Variants of a minibinder against ribosomal protein L30e

The target is 50S ribosomal protein L30e, with this sequence: MNKMDITKELGRVLSTGKVYMGFKEAMKRDDAKMFIVSNDCPKKKEVMNLAGDKPVFVYSGGSLELGSICKKPFSISVMAIVDEGTSNILNIGK

The minibinder starts from this sequence: SNKSVAELLADLALYVNTFEDYREAVFGSPGLPPPSAADRRELQVYINLMERGIADLEAAGVSPEELAEARKALAEARRAHDQ

Here is the predicted structure of the unmutated complex.
């Protein structure tokens, strides 16, 4: 019941919102509302430190799976959500 | 493709930025394990994407300066792939 369909919500934020991918690009975003990291992200602790009070969600799958969910042919280990669009992504993990 | 120059530039920047994460994770220091077969396949994906992006933007007349970062990333990916 409370298990959010992250695939669906990521699809919505990618189509109607604003997302940045990659550690350097994501962590530059002062306007980020939250960050998402893959379970295998080697920089999880660094992301948590740099995010300050902003939420960081650790996706249970790896960077290949996160990339696939975002319909990218490459791995994604860090994302910044700047605008959630029509998605419910900001409530993930609540 | 049907993508604008701005969209092609954004796509290429995305490939470069995510490649940088991958490169740091797999090859960032001498103490890391050598690349696996899966790593070589992933590097080939980055190489293919960056080659296509650069070629499309060159054909559209985009300046060499705007492509310099991507060409550097491509060279790095090729060196890593060939090790």
């Amino acid at each position: 019941m409370n298990k959010m369909d992250i695939t669906k919500e990521l699809g919505r934020v990618l189509s109607t919102g604003k997302v940045y991918m990659g550690f350097k690009e994501a962590m530059k975003r002062d306007d980020a509302k939250m960050f998402i990291v893959s379970n295998d992200c080697p920089k999880k602790k660094e992301v948590m430190n740099l995010a300050g009070d902003k939420p960081v969600f650790v996706y249970s799958g790896g960077s290949l799976e996160l990339g696939s969910i975002c319909k990218k042919p490459f791995s994604i280990s860090v994302m910044a959500i700047v605008d959630e669009g029509t998605s419910n992504i900001l409530n993930i993990g609540k | 493709s049907n993508k604008s120059v701005a969209e092609l530039l954004a796509d290429l920047a995305l490939y470069v930025n995510t490649f940088e994460d991958y490169r740091e994770a797999v090859f960032g220091s001498p103490g890391l394990p050598p690349p696996s077969a899966a790593d070589r396949r992933e590097l080939q994906v980055y190489i293919n994407l960056m080659e296509r992006g650069i070629a499309d933007l060159e054909a559209a007349g985009v300046s060499p300066e705007e492509l310099a970062e991507a060409r550097k990333a491509l060279a790095e990916a090729r060196r890593a792939h060939d090790q």

All structures and binding outcomes here are computed predictions, and none has been checked by experiment.

The first mutant carries D21A and Y46R. In the starting binder, D21 on helix 1 rests against target G22 and F23 and hydrogen-bonds to the F23 backbone, while Y46 on helix 2 lies against target F74. If we make these changes, do we lose affinity? Yes, predicted affinity falls sharply. No reliable bound arrangement emerges. Alanine cannot make the side-chain hydrogen bond and arginine puts a charge beside an aromatic ring, so either could be responsible. The start remains our working design, the best so far and the basis of each mutant until one beats it.

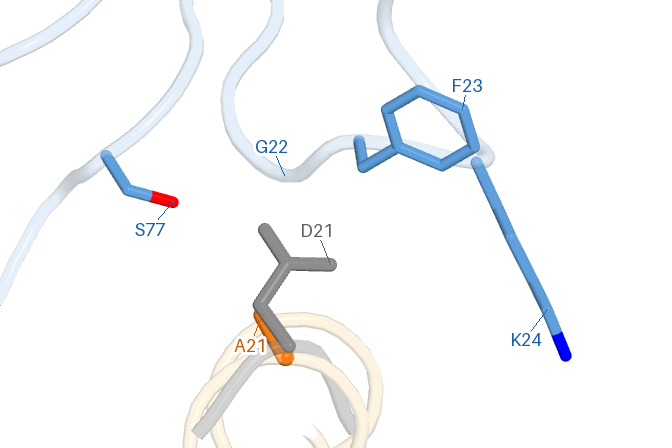
D21A, overlaid on the earlier pose, near target G22, F23, K24 and S77, with the old side chain gray, the new one orange and target residues blue. Throughout, dashed lines are the polar contacts of just the one model drawn; the text goes by what most predictions agree on, which may be fewer bonds.

Binder L14 and T18, a helical turn apart, both touch target M21 and F74. Would you class the L14I, T18A mutant as affinity-enhancing, affinity-reducing or neutral? It is predicted to be strongly affinity-reducing. Its placement on the target is uncertain, but isoleucine branches closer to the backbone and alanine is smaller than threonine, which may leave gaps over this nonpolar patch.

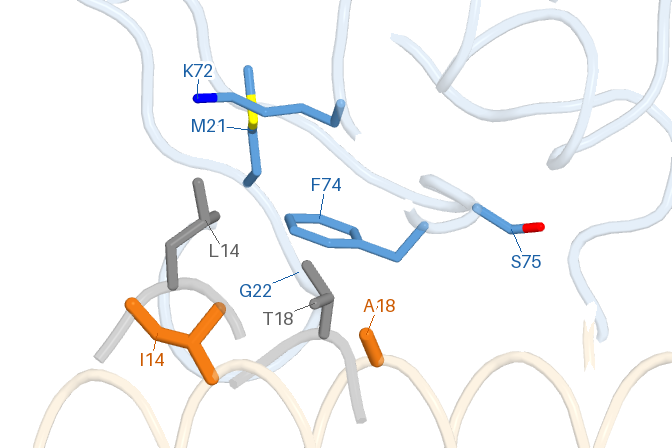
L14I and T18A with target M21, G22, K72, F74 and S75.

Binder N17 only grazes target M21, G22 and E25, and binder A25 sits against target P42. Are N17H and A25Q tolerated without loss of affinity? No, predicted affinity is lost. The model offers no dependable contacts to explain why, though glutamine may be too long for the space beside the proline.

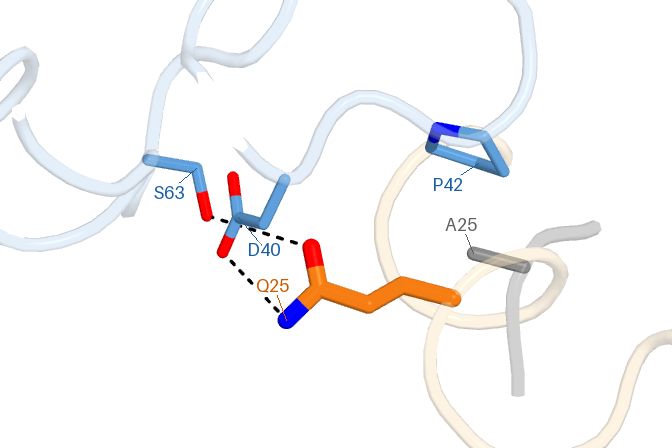
A25Q with target D40, P42 and S63.

L14K changes the leucine lying on target M21 and F74, and D21T changes the aspartate bonded to the target's F23 backbone. Does the pair help or hurt? It hurts predicted binding badly, and the binder finds no clear position. Burying lysine's charge would probably be costly, and threonine may not reach the backbone as aspartate does.

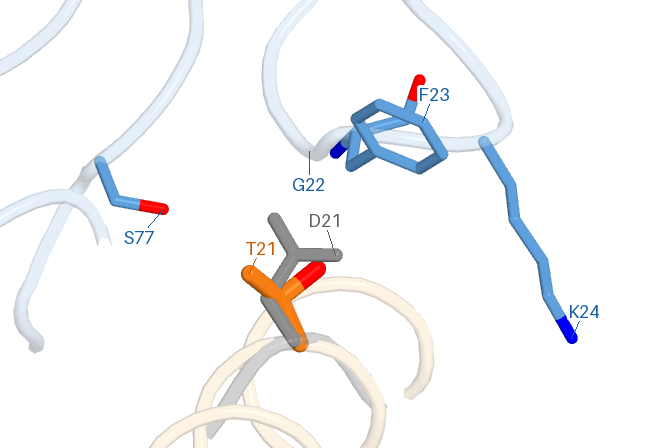
D21T, overlaid on the earlier pose, with target G22, F23, K24 and S77.

D21N and E24Q turn two binder acids into amides, the first at target G22 and F23, the second in faint contact with target K43. Is this mutant going to bind worse? Yes, much worse in the prediction, with no trustworthy pose. Since the shapes hardly change, negative charge or hydrogen-bonding pattern probably matters at one or both positions.

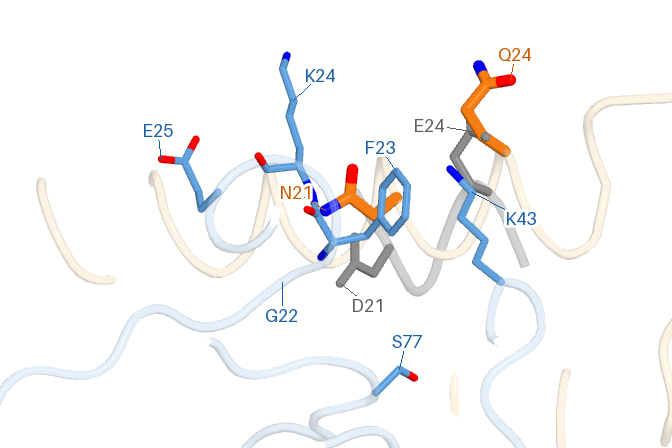
D21N and E24Q with target G22, F23, K24, E25, K43 and S77.

Binder L14 covers target M21 and F74, while V45 on helix 2 meets target P73. Is L14F with V45N deleterious to binding? Yes, it is predicted to be highly deleterious. The modelled complex is too uncertain to read, but a rigid ring could crowd position 14, and polar asparagine seems a poor partner for proline.

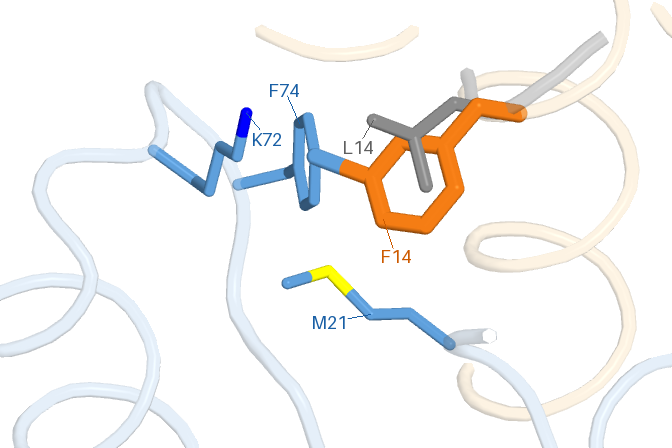
L14F with target M21, K72 and F74.

E20F replaces a glutamate that just brushes target K24, and V45M lengthens the side chain on target P73. Do we lose affinity by making both? Yes, computed affinity falls, and the binding geometry is unresolved. Compact valine may fit the proline better, or the acid near the lysine may be missed.

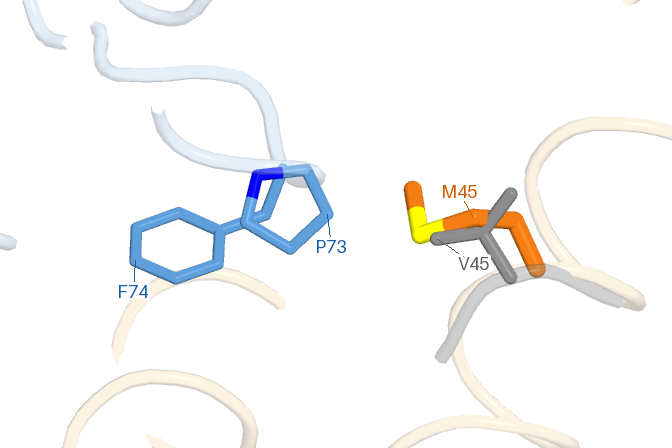
V45M with target P73 and F74.

Binder E42 hydrogen-bonds to both the backbone and side chain of target S75, whereas binder M50 has no lasting contact with the target. Is the E42K, M50F mutant affinity-enhancing, affinity-reducing or neutral? It is affinity-enhancing in the model and becomes the working design. The new K42 lies along target L64, F74 and S75 and hydrogen-bonds to the P73 backbone, and binder N17 now settles against target E25. F50 makes no steady contact either, but might improve the binder's own packing, so the gain cannot be assigned to one change.

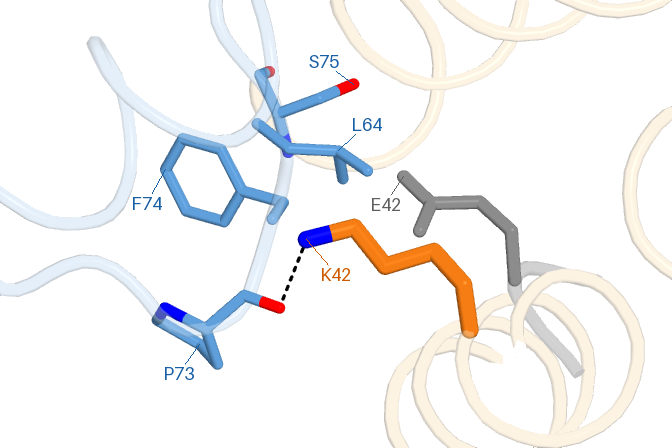
E42K with target L64, P73, F74 and S75.

Binder Y15 touches target F74, and binder T18 touches both that ring and target M21. Can Y15F and T18S be made without losing affinity? No, a great deal of predicted affinity is lost, along with any well-defined pose. Only a hydroxyl and a methyl group are removed, which suggests a finely tuned fit at one or both sites.

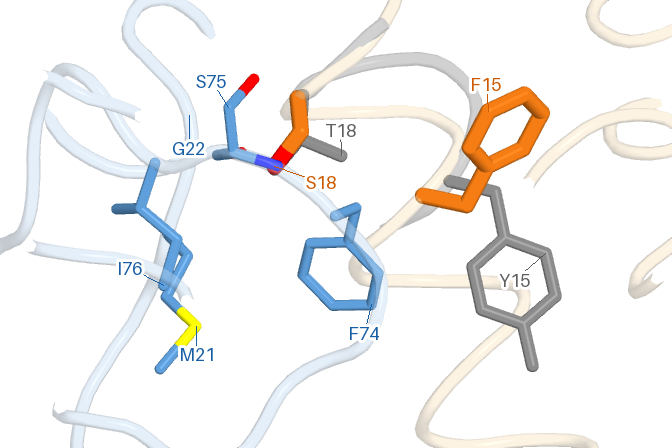
Y15F and T18S with target M21, G22, F74, S75 and I76.

In the working design, A25 contacts target P42, and Y46 leans on target F74 while hydrogen-bonding to the S75 backbone. Do A25G and Y46I help or hurt? They are expected to hurt binding severely. No convincing complex is modelled. Glycine tends to loosen a helix, and isoleucine has neither tyrosine's ring nor its hydroxyl, so both are plausible causes.

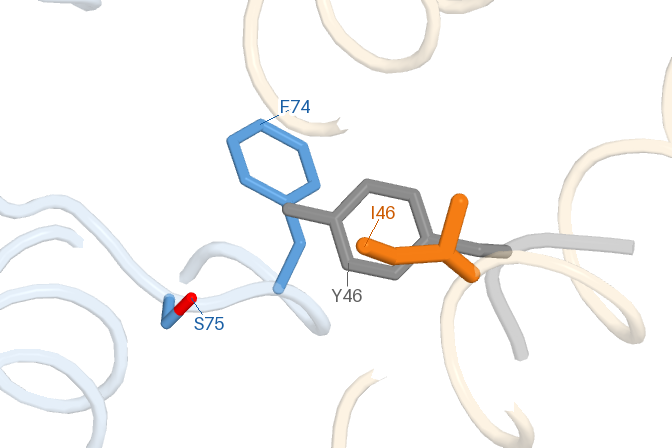
Y46I with target F74 and S75.

Binder E20 lightly touches target K24, and binder E24 now forms a salt bridge with target K43. Will the E20R, E24F mutant bind worse? Yes, it is predicted to bind far worse. Its contacts cannot be established, but removing two acids and adding a positive charge probably suits these target lysines poorly.

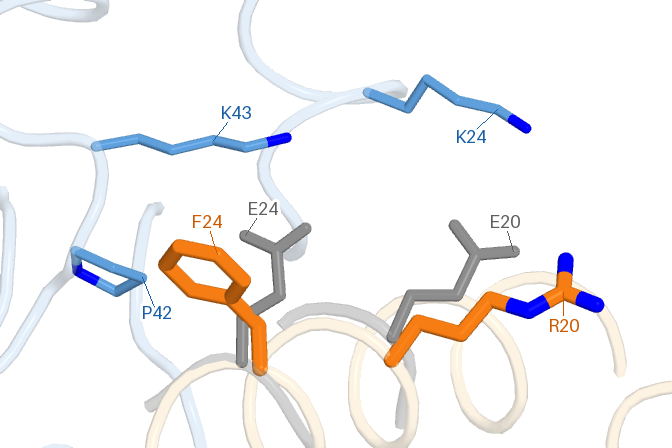
E20R and E24F, overlaid on the earlier pose, with target K24, P42 and K43.

Y22F removes the hydroxyl from a binder tyrosine that skims target S75. K42E restores glutamate in place of the lysine that contacts target L64, P73, F74 and S75. Is this combination deleterious? No, it is predicted to be highly advantageous, and it becomes the working design, keeping F50.

F22 still only skims target S75. E42 regains both hydrogen bonds to that serine and nestles against target F74 and S75. Binder E20 gains a salt bridge to target K24, while binder N17 loses its packing on target E25, E24 its bridge to target K43, and Y46 its bond to the target's S75 backbone. Glutamate's hold on the serine may help, as may a more hydrophobic residue at 22 within the binder's fold, but this mutant does not separate them.

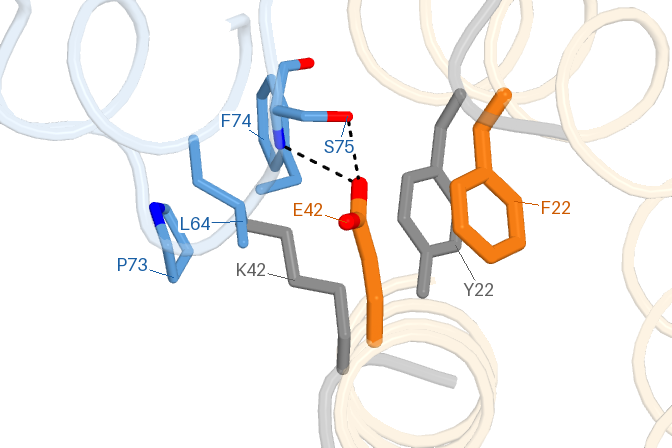
Y22F and K42E with target L64, P73, F74 and S75.

Binder D21 and E42 hydrogen-bond to the target backbone at F23 and S75, respectively. If we make D21Q and E42L, do we give up affinity? Yes, modelled affinity drops steeply, and the binder cannot be placed reliably. Glutamine is longer than aspartate and uncharged, and leucine's side chain cannot hydrogen-bond, so both attachments may be compromised.

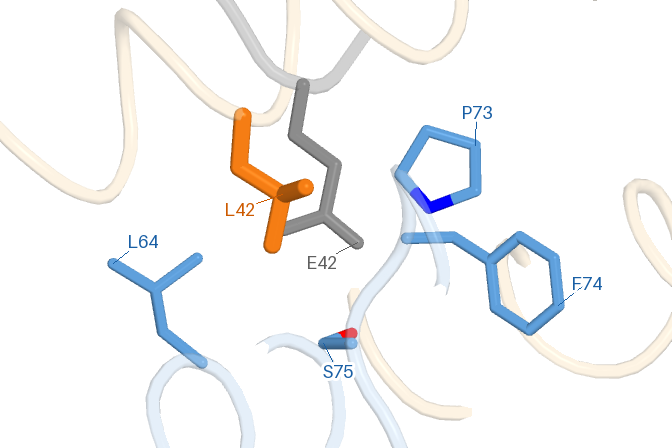
E42L with target L64, P73, F74 and S75.

Binder N17 is again at the fringe of target M21, G22 and E25, and binder E20 pairs with target K24. Does N17M with E20R count as enhancing, reducing or neutral? It greatly reduces predicted affinity. M17 rests on target E25, R20 finds no stable partner, and binder L49 shifts from target F74 to P73. Replacing a salt bridge with like charges is a likely cause, though methionine may contribute.

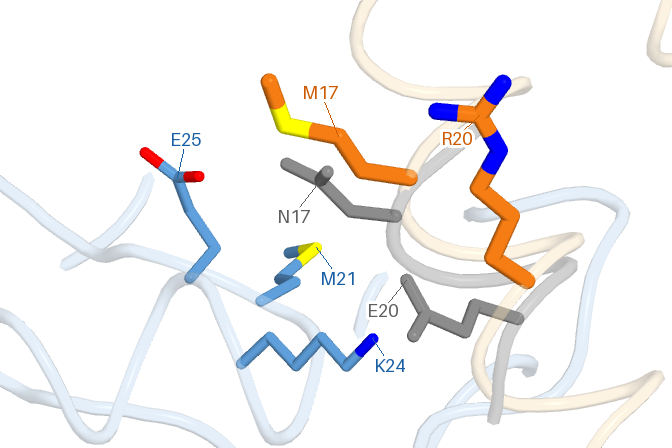
N17M and E20R with target M21, K24 and E25.

Binder E42 and Y46 both contact target F74, with E42 also holding target S75. Are E42R and Y46Q tolerated? No, the computed loss of affinity is large, and no clear binding mode remains. Arginine probably cannot reproduce glutamate's hydrogen bonds, and glutamine offers the target's ring less nonpolar surface than tyrosine does.

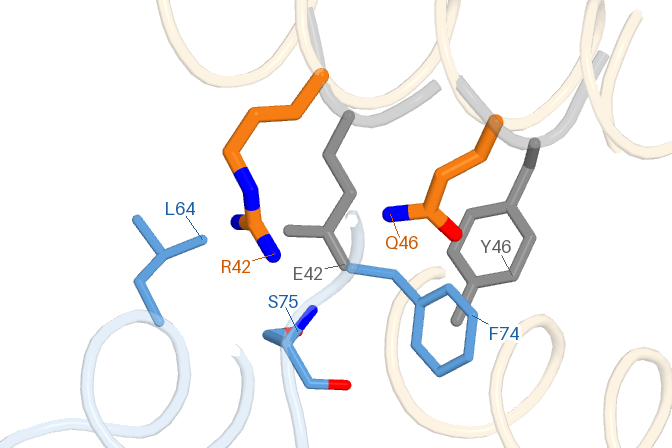
E42R and Y46Q, overlaid on the earlier pose, with target L64, F74 and S75.

D21F replaces the aspartate tucked against target G22 and F23, and A25L enlarges an alanine that now scarcely reaches target P42. Does the added hydrophobic bulk help or hurt? It hurts predicted binding greatly, leaving the pose in doubt. Every mutant that replaces D21 has fared poorly, which suggests a need for a short acid there, although each carries a second change.

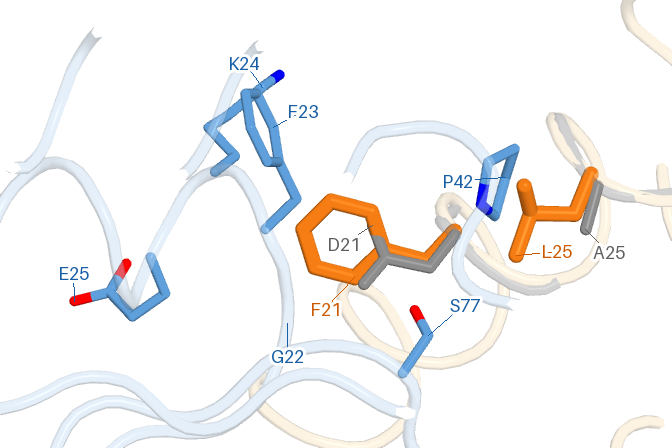
D21F and A25L, overlaid on the earlier pose, with target G22, F23, K24, E25, P42 and S77.

E20D shortens the acid paired with target K24, and E42W puts tryptophan where glutamate bonds to target S75. Should we expect worse binding? Yes, the prediction is far worse. D20 loses the salt bridge, and W42 lies on target L64 and F74 without the serine bonds. Binder D21 and Y46 gain hydrogen bonds to target S77 and S75, respectively, and binder L49 takes over from V45 on target P73. These gains apparently cannot replace what one or both glutamates supply.

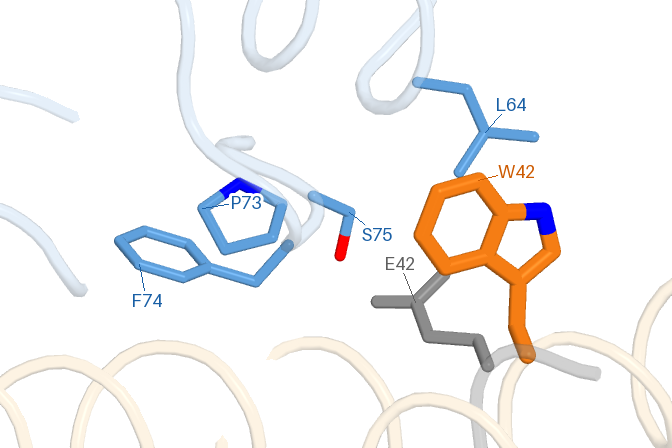
E42W with target L64, P73, F74 and S75.

E20F and E42R alter the same two glutamates, the partners of target K24 and S75. Are they deleterious to binding? Yes, severely so in the model, which gives no dependable structure for the complex. Neither new side chain can form a salt bridge with lysine or readily accept a hydrogen bond, which may explain the result.

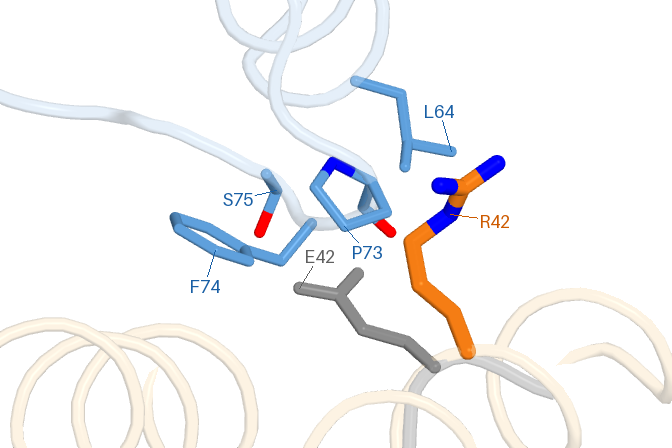
E42R, overlaid on the earlier pose, with target L64, P73, F74 and S75.

N17S shrinks a residue in glancing contact with target M21, G22 and E25, and E42Y replaces the glutamate on target F74 and S75. If we make both, does affinity suffer? Yes, predicted affinity falls a long way. S17 hydrogen-bonds to the target's M21 backbone and touches E25, while Y42 spreads over target L64, F74 and S75. Binder D21 and L49 also pick up target S77 and P73, respectively. As with tryptophan, losing the serine hydrogen bonds may outweigh the added packing.

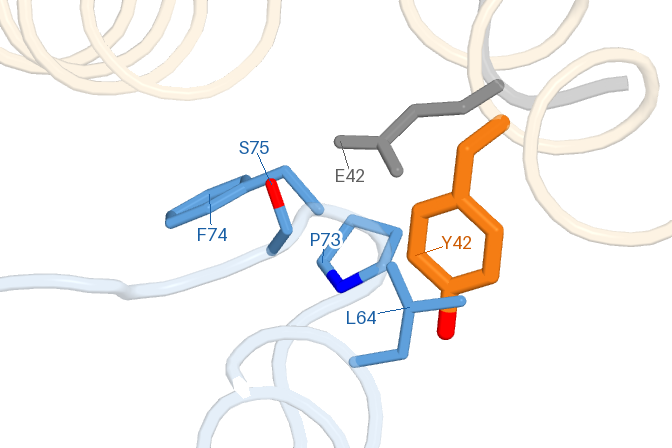
E42Y with target L64, P73, F74 and S75.

The best design overall is the working design produced by Y22F and K42E: SNKSVAELLADLALYVNTFEDFREAVFGSPGLPPPSAADRRELQVYINLFERGIADLEAAGVSPEELAEARKALAEARRAHDQ

It is predicted to bind far better than the start, with a confidently modelled interface. Because position 42 is back to glutamate, it differs only by Y22F and M50F. Neither phenylalanine makes substantial contact with the target, so their direct contacts do not explain the gain; they may act through the binder's own packing.

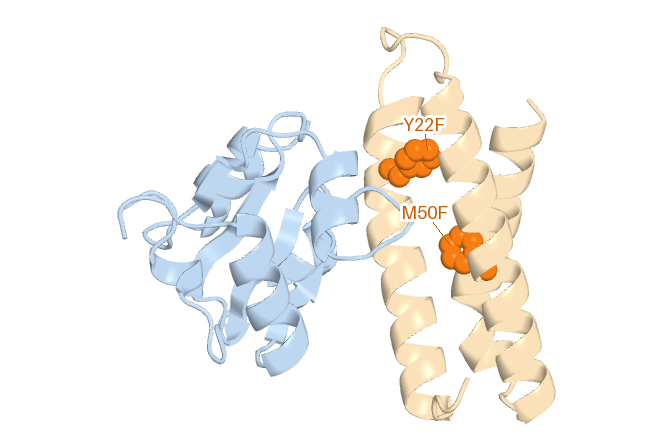
The whole final complex, with the target pale blue, the binder pale orange and the side chains that differ from the start as orange spheres.

Against this target, the predictions favor a closely fitted, largely nonpolar surface around target F74. Binder L14 and T18 cover that ring and target M21, Y15, Y46 and L49 also lie against the ring, and compact V45 meets target P73. Three binder acids complete the interface: a short aspartate at 21 for the target's F23 backbone, a glutamate at 20 to reach target K24, and a glutamate at 42 for target S75. Lysine at 42 also appears in an improved mutant, but the best design has glutamate there, with phenylalanines at 22 and 50.

Since the changes come in pairs, the cautions for single positions are inferences. The predictions argue against replacing D21, shortening or reversing the charge of E20, trimming or reshaping the side chains around target F74, and putting leucine, arginine or a large aromatic residue at 42, even where it adds contacts.